Mutations in a minibinder against a bacterial DUF86 domain-containing protein

The target was a bacterial DUF86 domain-containing protein.

Target sequence: MLPEDKDAGFLWDIREASLDIIEFTSGRTFNEFESNKMVRFAVERQILVIGEAAKGISSALKVKTPGIPWGAIIAQRNILAHEYGEILVERVWRVAKDNIPELLKQIEPFIPDMPE

Starting minibinder sequence: SEETERKKRDTRILLEAYVRDGSRAAARQALEITARDPDLWQDFIKQLNEARRERRAFLRAAGQ

Computed backbone of the complex, before any changes:
Amino acid sequence: MLPEDKDAGFLWDIREASLDIIEFTSGRTFNEFESNKMVRFAVERQILVIGEAAKGISSALKVKTPGIPWGAIIAQRNILAHEYGEILVERVWRVAKDNIPELLKQIEPFIPDMPE
Amino acid sequence: SEETERKKRDTRILLEAYVRDGSRAAARQALEITARDPDLWQDFIKQLNEARRERRAFLRAAGQ
């Protein structure tokens, strides 16, 4: 029995937001990202969605998935809430290009059903 | 302005395609339409997150 039906939904939300981030940043350079405020805000919003979904993941699933850095994923939400300026833009870019693809790989095995 | 209202309509149409078909390219096109118009930004962000929730509900209900 899976820990909670809610876990599957939260994992789905994390995957879908991750895929959106990858799509929105695909083919862009950092300079293009830095100069496009609306793309940056859209990506930041999806990172917040991921953090909120991660807060909803059950303790049982978190115990069974020690390789997934749930605490760090949630903490990104707090950092985005308190940071501004050039430091935020570069951090958001690194999250989108480096951390999000890795997170997607890490959660994929735990998403219950992926019909073709 | 009339152009802004047209962009709002086009954004809605694109996000409806995202809900129905999962087209991330449509969502990206909606983002690019709004990127040059600050009046559209908050509406786009809200609509994108709502559309994802609607798409999730559709897929969960289908059992797929």

All structures and binding effects described here were predicted by computation, and none was measured.

Against the starting design, the first parent sequence, the arginine 56 to alanine variant lost on predicted affinity. The binder's Arg56, in its third helix, had formed a salt bridge with target Asp13 and rested against Gly9 and Trp12. The variant could not be placed reliably, perhaps because alanine offers neither charge nor reach.

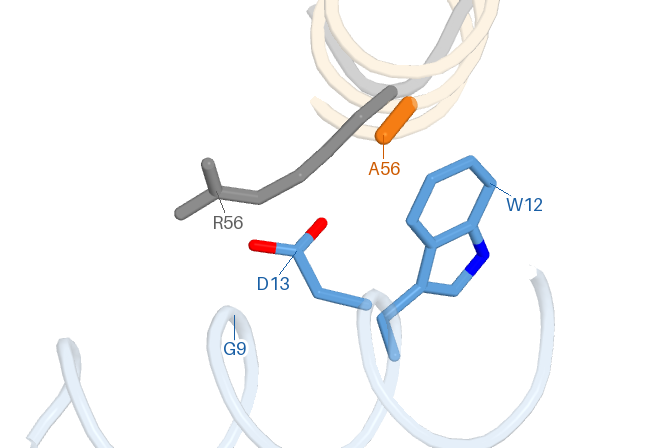
Arginine 56 to alanine on the parent pose, with the old side chain gray, the new one orange and target Gly9, Trp12 and Asp13 blue. Only one of the repeated predictions is pictured each time, with dashes for its possible hydrogen bonds; the text counts only contacts that most of the models share.

Grafting arginine 24 to asparagine onto the parent sequence loosened its modelled grip. From the second helix, Arg24 had formed salt bridges with target Glu16 and Asp20, hydrogen-bonded to the Glu16 backbone and touched Leu19 and Glu23. No dependable pose emerged, and the short, neutral asparagine was presumably unable to span this acidic patch.

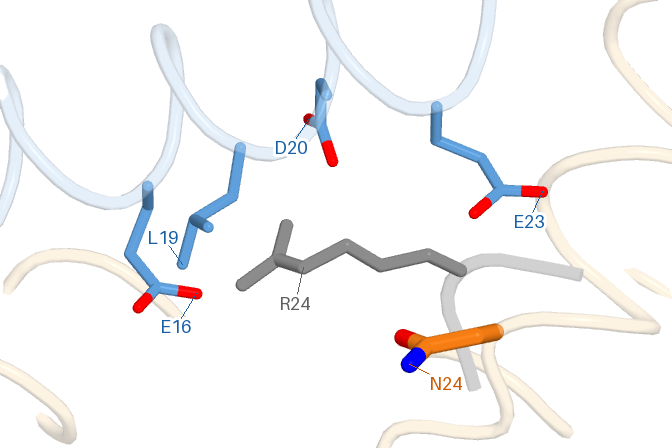
Arginine 24 to asparagine on the parent pose, with target Glu16, Leu19, Asp20 and Glu23.

Tryptophan 41 to arginine made for a worse binder in the prediction. Trp41, in the third helix, had lain against target Met38 and Phe41. The variant's placement was uncertain, but a flexible, charged side chain was probably a poor substitute for a broad ring on these nonpolar residues.

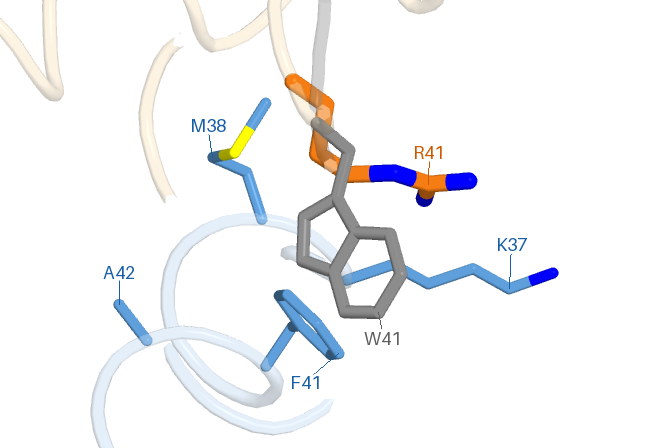
Tryptophan 41 to arginine, with target Lys37, Met38, Phe41 and Ala42.

With glutamate 32 changed to glycine, the binder was expected to bind worse. Glu32, in the second helix, had made a salt bridge with the target's loop residue Arg28. Glycine removes that charge and tends to destabilize helices, and either effect could explain why no convincing complex was obtained.

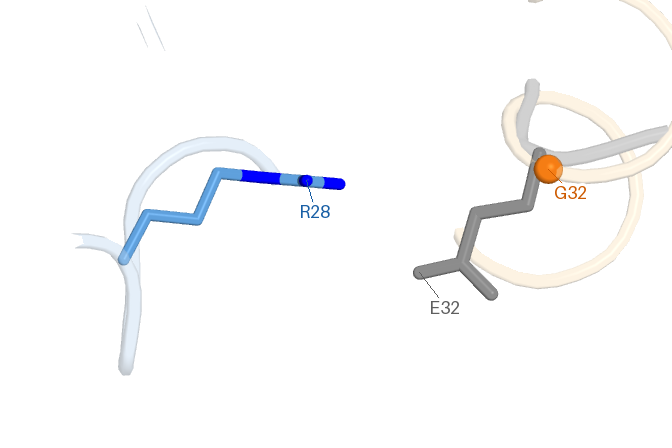
Glutamate 32 to glycine on the parent pose, with target Arg28.

The computed binding of the alanine 35 to isoleucine variant was far stronger than that of the parent sequence. Ala35, in the second helix, had touched target Met38, whereas Ile35 sat against Asn36 and Val39. The larger hydrophobic side chain probably filled space that a methyl group had left open. Binder Arg56 also gained a hydrogen bond to the backbone of target Gly9. This variant became the parent sequence.

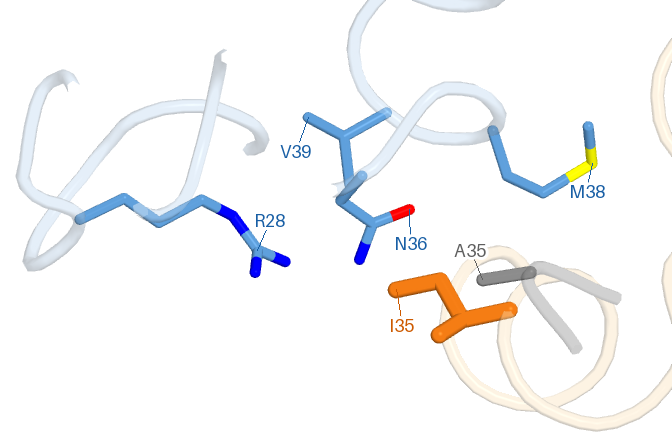
Alanine 35 to isoleucine, with target Arg28, Asn36, Met38 and Val39.

Relative to the new parent sequence, the computed effect of arginine 52 to isoleucine was strongly negative. Arg52, in the third helix, had supplied a salt bridge to target Asp20, a hydrogen bond to Gln46 and contacts with Glu16 and Ala17. Isoleucine can make neither polar interaction, and the lack of a reliable pose suggested that this sequence depended on them.

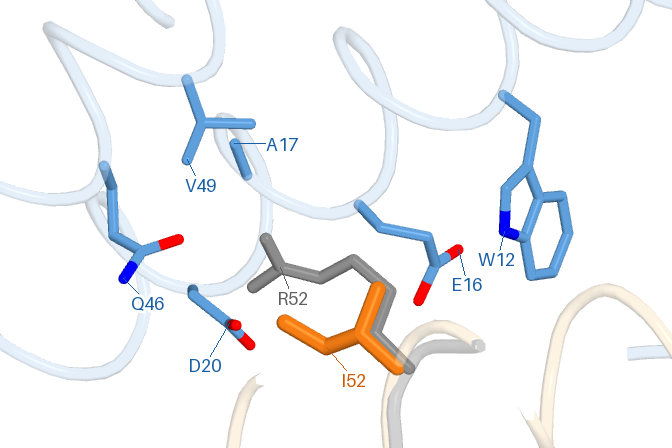
Arginine 52 to isoleucine on the parent pose, with target Trp12, Glu16, Ala17, Asp20, Gln46 and Val49.

The tryptophan 41 to leucine variant fell behind the parent sequence in predicted affinity. Leucine still met target Met38 and Phe41, although its smaller side chain may have covered them less fully. Elsewhere, binder Phe44 reached target Phe24 and binder Asn49 hydrogen-bonded to target Gln46. These gains came with losses, as binder Ile35 left target Asn36 and binder Arg52 left target Ala17 and lost its hydrogen bond to Gln46.

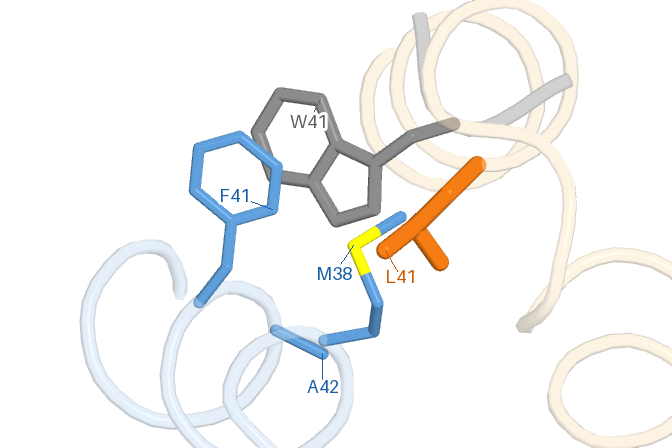
Tryptophan 41 to leucine, with target Met38, Phe41 and Ala42.

Introducing leucine 48 to serine greatly loosened the predicted grip on the target. Leu48, in the third helix, had rested on the ring of target Phe24. The variant had no well-defined position, consistent with a small polar residue leaving a gap in a hydrophobic contact.

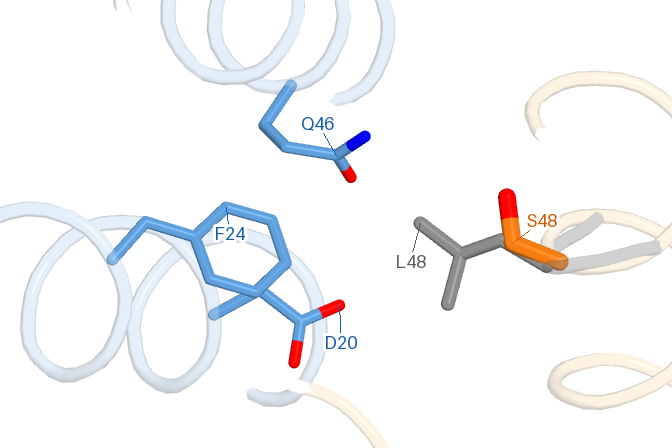
Leucine 48 to serine on the parent pose, with target Asp20, Phe24 and Gln46.

Asparagine 49 to aspartate made for a better binder in the model. Asn49, in the third helix, had only grazed target Arg45, while Asp49 formed a salt bridge with it. The two side chains are similar in shape, so the added charge was the likely source of the gain. Binder Trp41 also reached target Ala42, and binder Arg56 lost its hydrogen bond to the target's Gly9 backbone. The mutation was carried forward alongside Ile35.

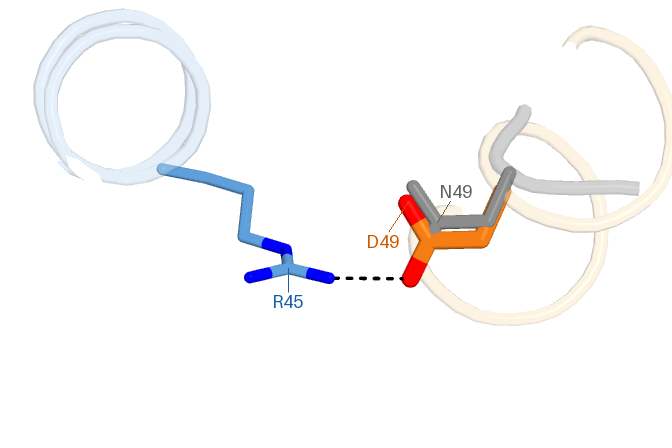
Asparagine 49 to aspartate, with target Arg45.

When arginine 52 to isoleucine was introduced into this parent sequence, the binder was predicted to bind better. Arg52 had contacted target Trp12, Glu16 and Ala17, with a salt bridge to Asp20 and a hydrogen bond to Gln46. Ile52 instead lay against Arg45 and Gln46, and the pose shifted. Binder Tyr18 now touched and hydrogen-bonded to target Asp20, binder Leu31 exchanged target Ala42 for Met38, and binder Pro38 and Trp41 lost contact with target Met38 and Phe41, respectively.

The same mutation had been strongly unfavorable earlier, and the two backgrounds differed only at position 49. The Asp49 salt bridge may have anchored the third helix well enough for Arg52 to be given up. The variant carrying Ile35, Asp49 and Ile52 became the parent sequence.

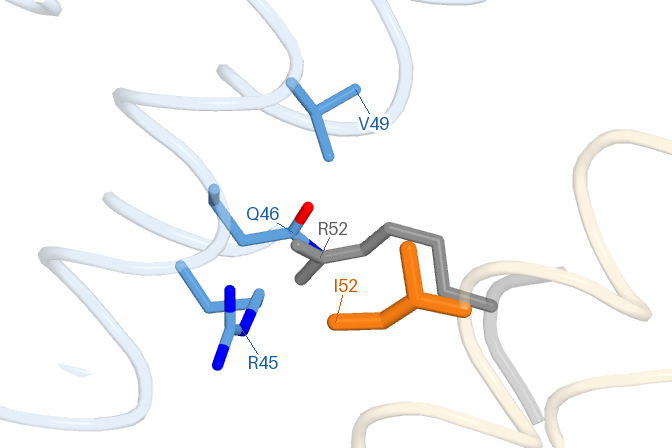
Arginine 52 to isoleucine, with the old binder laid onto the new pose and target Arg45, Gln46 and Val49 drawn.

For the arginine 28 to phenylalanine variant, modelled binding was far weaker than for the parent sequence. The binder's Arg28, in the second helix, had touched target Glu23 and hydrogen-bonded to the backbones of Glu23 and Ser26, despite lying near the target's own Arg28. Phenylalanine would relieve that repulsion but cannot make those bonds, which may explain why the complex could not be modelled with confidence.

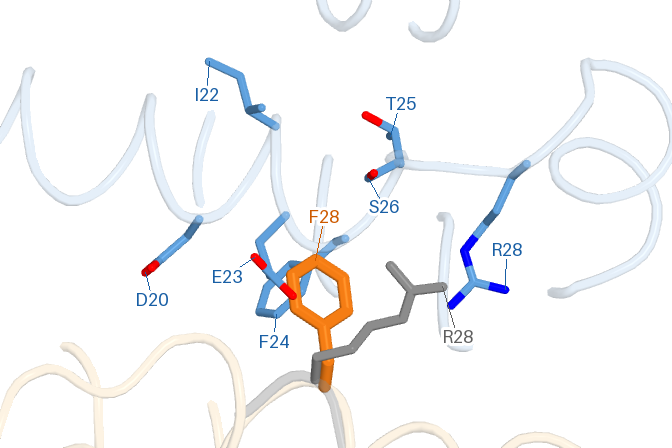
Arginine 28 to phenylalanine on the parent pose, with target Asp20, Ile22, Glu23, Phe24, Thr25, Ser26 and Arg28.

The calculated outcome of tyrosine 18 to phenylalanine was sharply negative for binding. Tyr18, in the first helix, had lain against target Asp20 and hydrogen-bonded to it. The mutation removed only the hydroxyl group, yet no trustworthy pose remained, suggesting that this bond helped to hold the shifted arrangement.

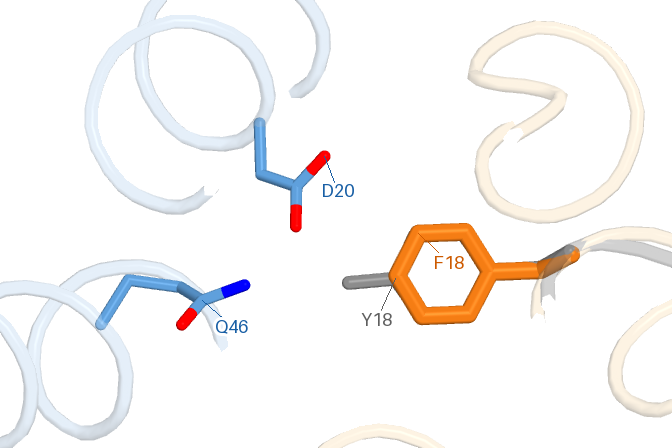
Tyrosine 18 to phenylalanine on the parent pose, with target Asp20 and Gln46.

Against the parent sequence, the leucine 48 to arginine variant lost heavily on predicted affinity. Since the shift, Leu48 had sat against target Phe41 and Ala42. The variant's position was unresolved, but arginine would bring a charge to a nonpolar surface and, like serine, probably could not replace the hydrophobic contact.

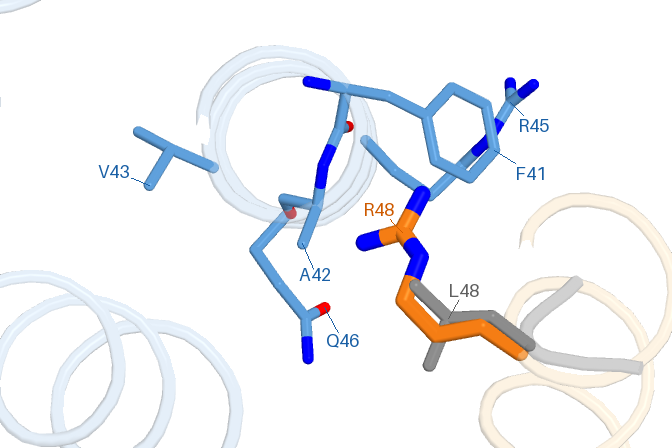
Leucine 48 to arginine on the parent pose, with target Phe41, Ala42, Val43, Arg45 and Gln46.

Placing arginine 56 to glycine in the parent sequence substantially weakened its computed hold. Arg56 had contacted target Val49 and Asp13, forming a salt bridge with the latter. Gly56 scarcely reached Asp13, and the binder moved on the target. Together with the alanine result, this pointed to the Asp13 salt bridge as an anchor in both poses.

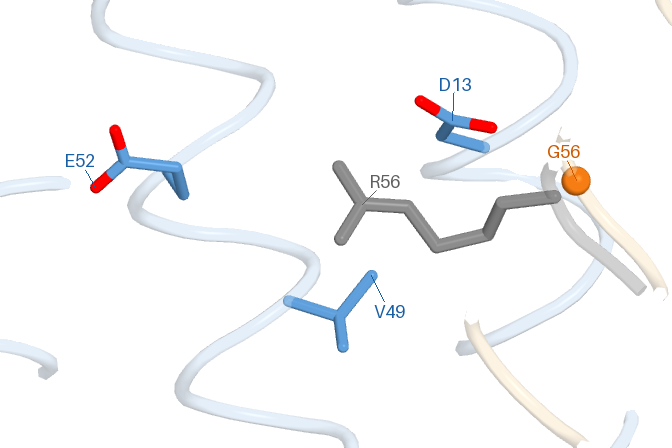
Arginine 56 to glycine, with target Asp13, Val49 and Glu52.

Tyrosine 18 to isoleucine gave a much worse predicted binder. Isoleucine lacks both the ring and the hydroxyl with which Tyr18 had met target Asp20, and the variant could not be positioned reliably. As with phenylalanine, the missing hydrogen bond was the simplest explanation.

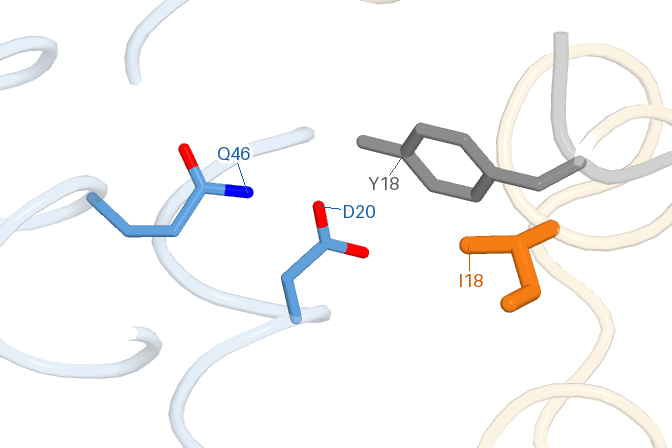
Tyrosine 18 to isoleucine on the parent pose, with target Asp20 and Gln46.

After mutation of isoleucine 45 to phenylalanine, the binder ended up binding worse in the model. Both side chains reached from the third helix to target Met38 and Phe41. Binder Phe44 gained a contact with target Met38, but binder Ile35 lost target Val39 and binder Leu48 lost target Phe41. The bulkier ring may have disturbed the fit of the surrounding residues.

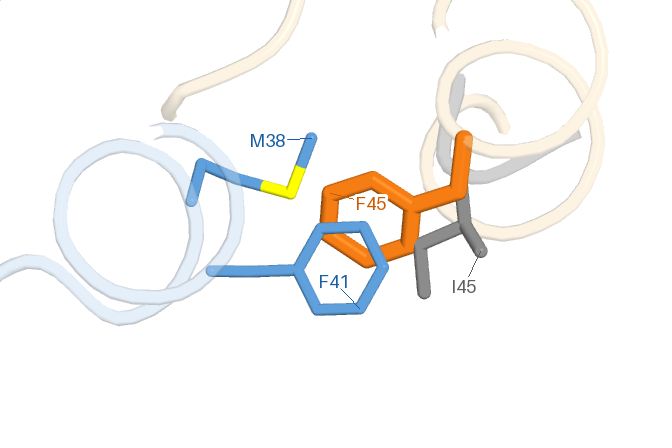
Isoleucine 45 to phenylalanine, with target Met38 and Phe41.

In this background, the predicted binding of the tryptophan 41 to arginine variant was far weaker than that of the parent sequence. Trp41 now lay against target Lys37 and Met38. Arginine again yielded no credible pose, plausibly because it removed the broad ring and put a positive charge near the lysine.

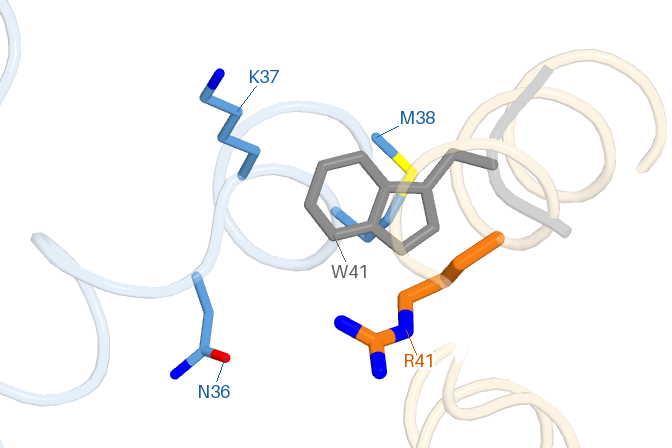
Tryptophan 41 to arginine on the parent pose, with target Asn36, Lys37 and Met38.

Compared with the parent sequence, isoleucine 45 to valine was computed to be strongly unfavorable. Valine is only one carbon smaller than the isoleucine that had met target Met38 and Phe41, yet the variant's placement was uncertain. With phenylalanine also disfavored, the site appeared to demand a close match in size and shape.

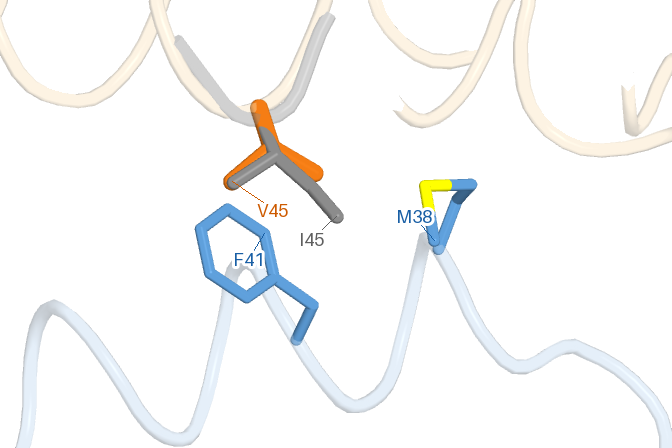
Isoleucine 45 to valine on the parent pose, with target Met38 and Phe41.

The arginine 24 to lysine variant trailed the parent sequence widely in predicted affinity. Arg24 had retained its salt bridges to target Glu16 and Asp20, its hydrogen bond to the Glu16 backbone and its contacts with Leu19 and Glu23. Lysine preserved the charge but gave no dependable pose, so the longer reach and multiple hydrogen-bond donors of arginine were probably needed as well.

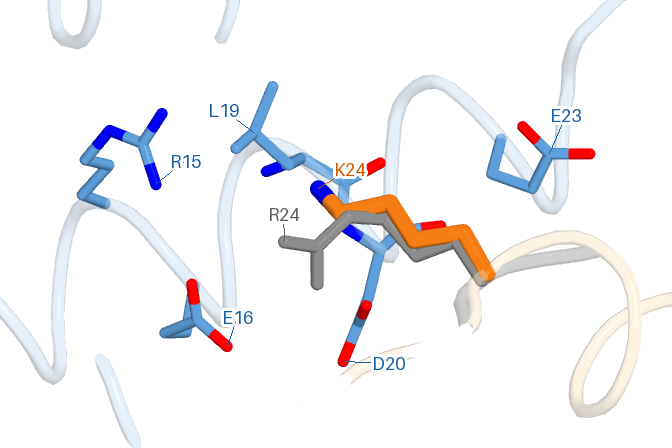
Arginine 24 to lysine on the parent pose, with target Arg15, Glu16, Leu19, Asp20 and Glu23.

The best design overall combined alanine 35 to isoleucine, asparagine 49 to aspartate and arginine 52 to isoleucine. It was predicted to bind far better than the starting design, with a confidently modelled interface.

Final sequence: SEETERKKRDTRILLEAYVRDGSRAAARQALEITIRDPDLWQDFIKQLDEAIRERRAFLRAAGQ

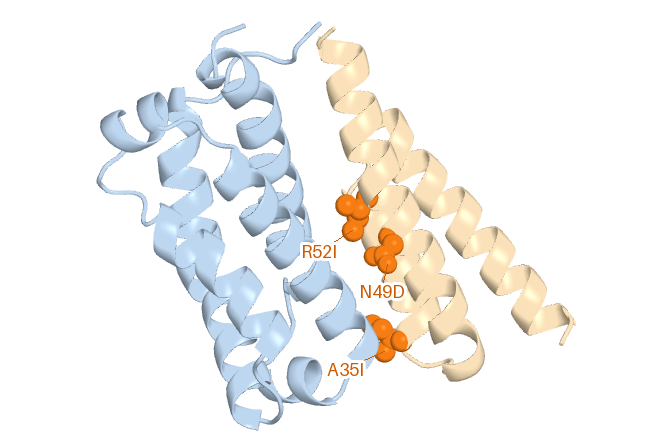
The whole final complex, with the target pale blue, the binder pale orange and the side chains that differ from the start as orange spheres.

The predictions favored a binder that covered the target's nonpolar surface around Met38, Val39, Phe41 and Ala42 with closely fitting hydrophobic side chains: isoleucine at positions 35 and 45, tryptophan at 41 and leucine at 48. Binder Ala27 and Leu31 extended this coverage to target Phe24, although neither was mutated. Around this core, the models favored specific polar partners, namely Arg24 for target Glu16 and Asp20, Tyr18 for Asp20, and Arg56 for Asp13. The binder's Arg28 served the target backbone at Glu23 and Ser26, while the acidic Glu32 and Asp49 paired with target Arg28 and Arg45, respectively. Isoleucine at position 52 was favored only once Asp49 was present.

The predictions argued against charged or polar residues at binder positions 41 and 48, a smaller side chain at 41, a change of size in either direction at 45, and removal of the side chains at 32 and 56. They also disfavored seemingly conservative exchanges, such as lysine for Arg24 or phenylalanine for Tyr18, that gave up hydrogen-bonding groups facing the target's acidic residues.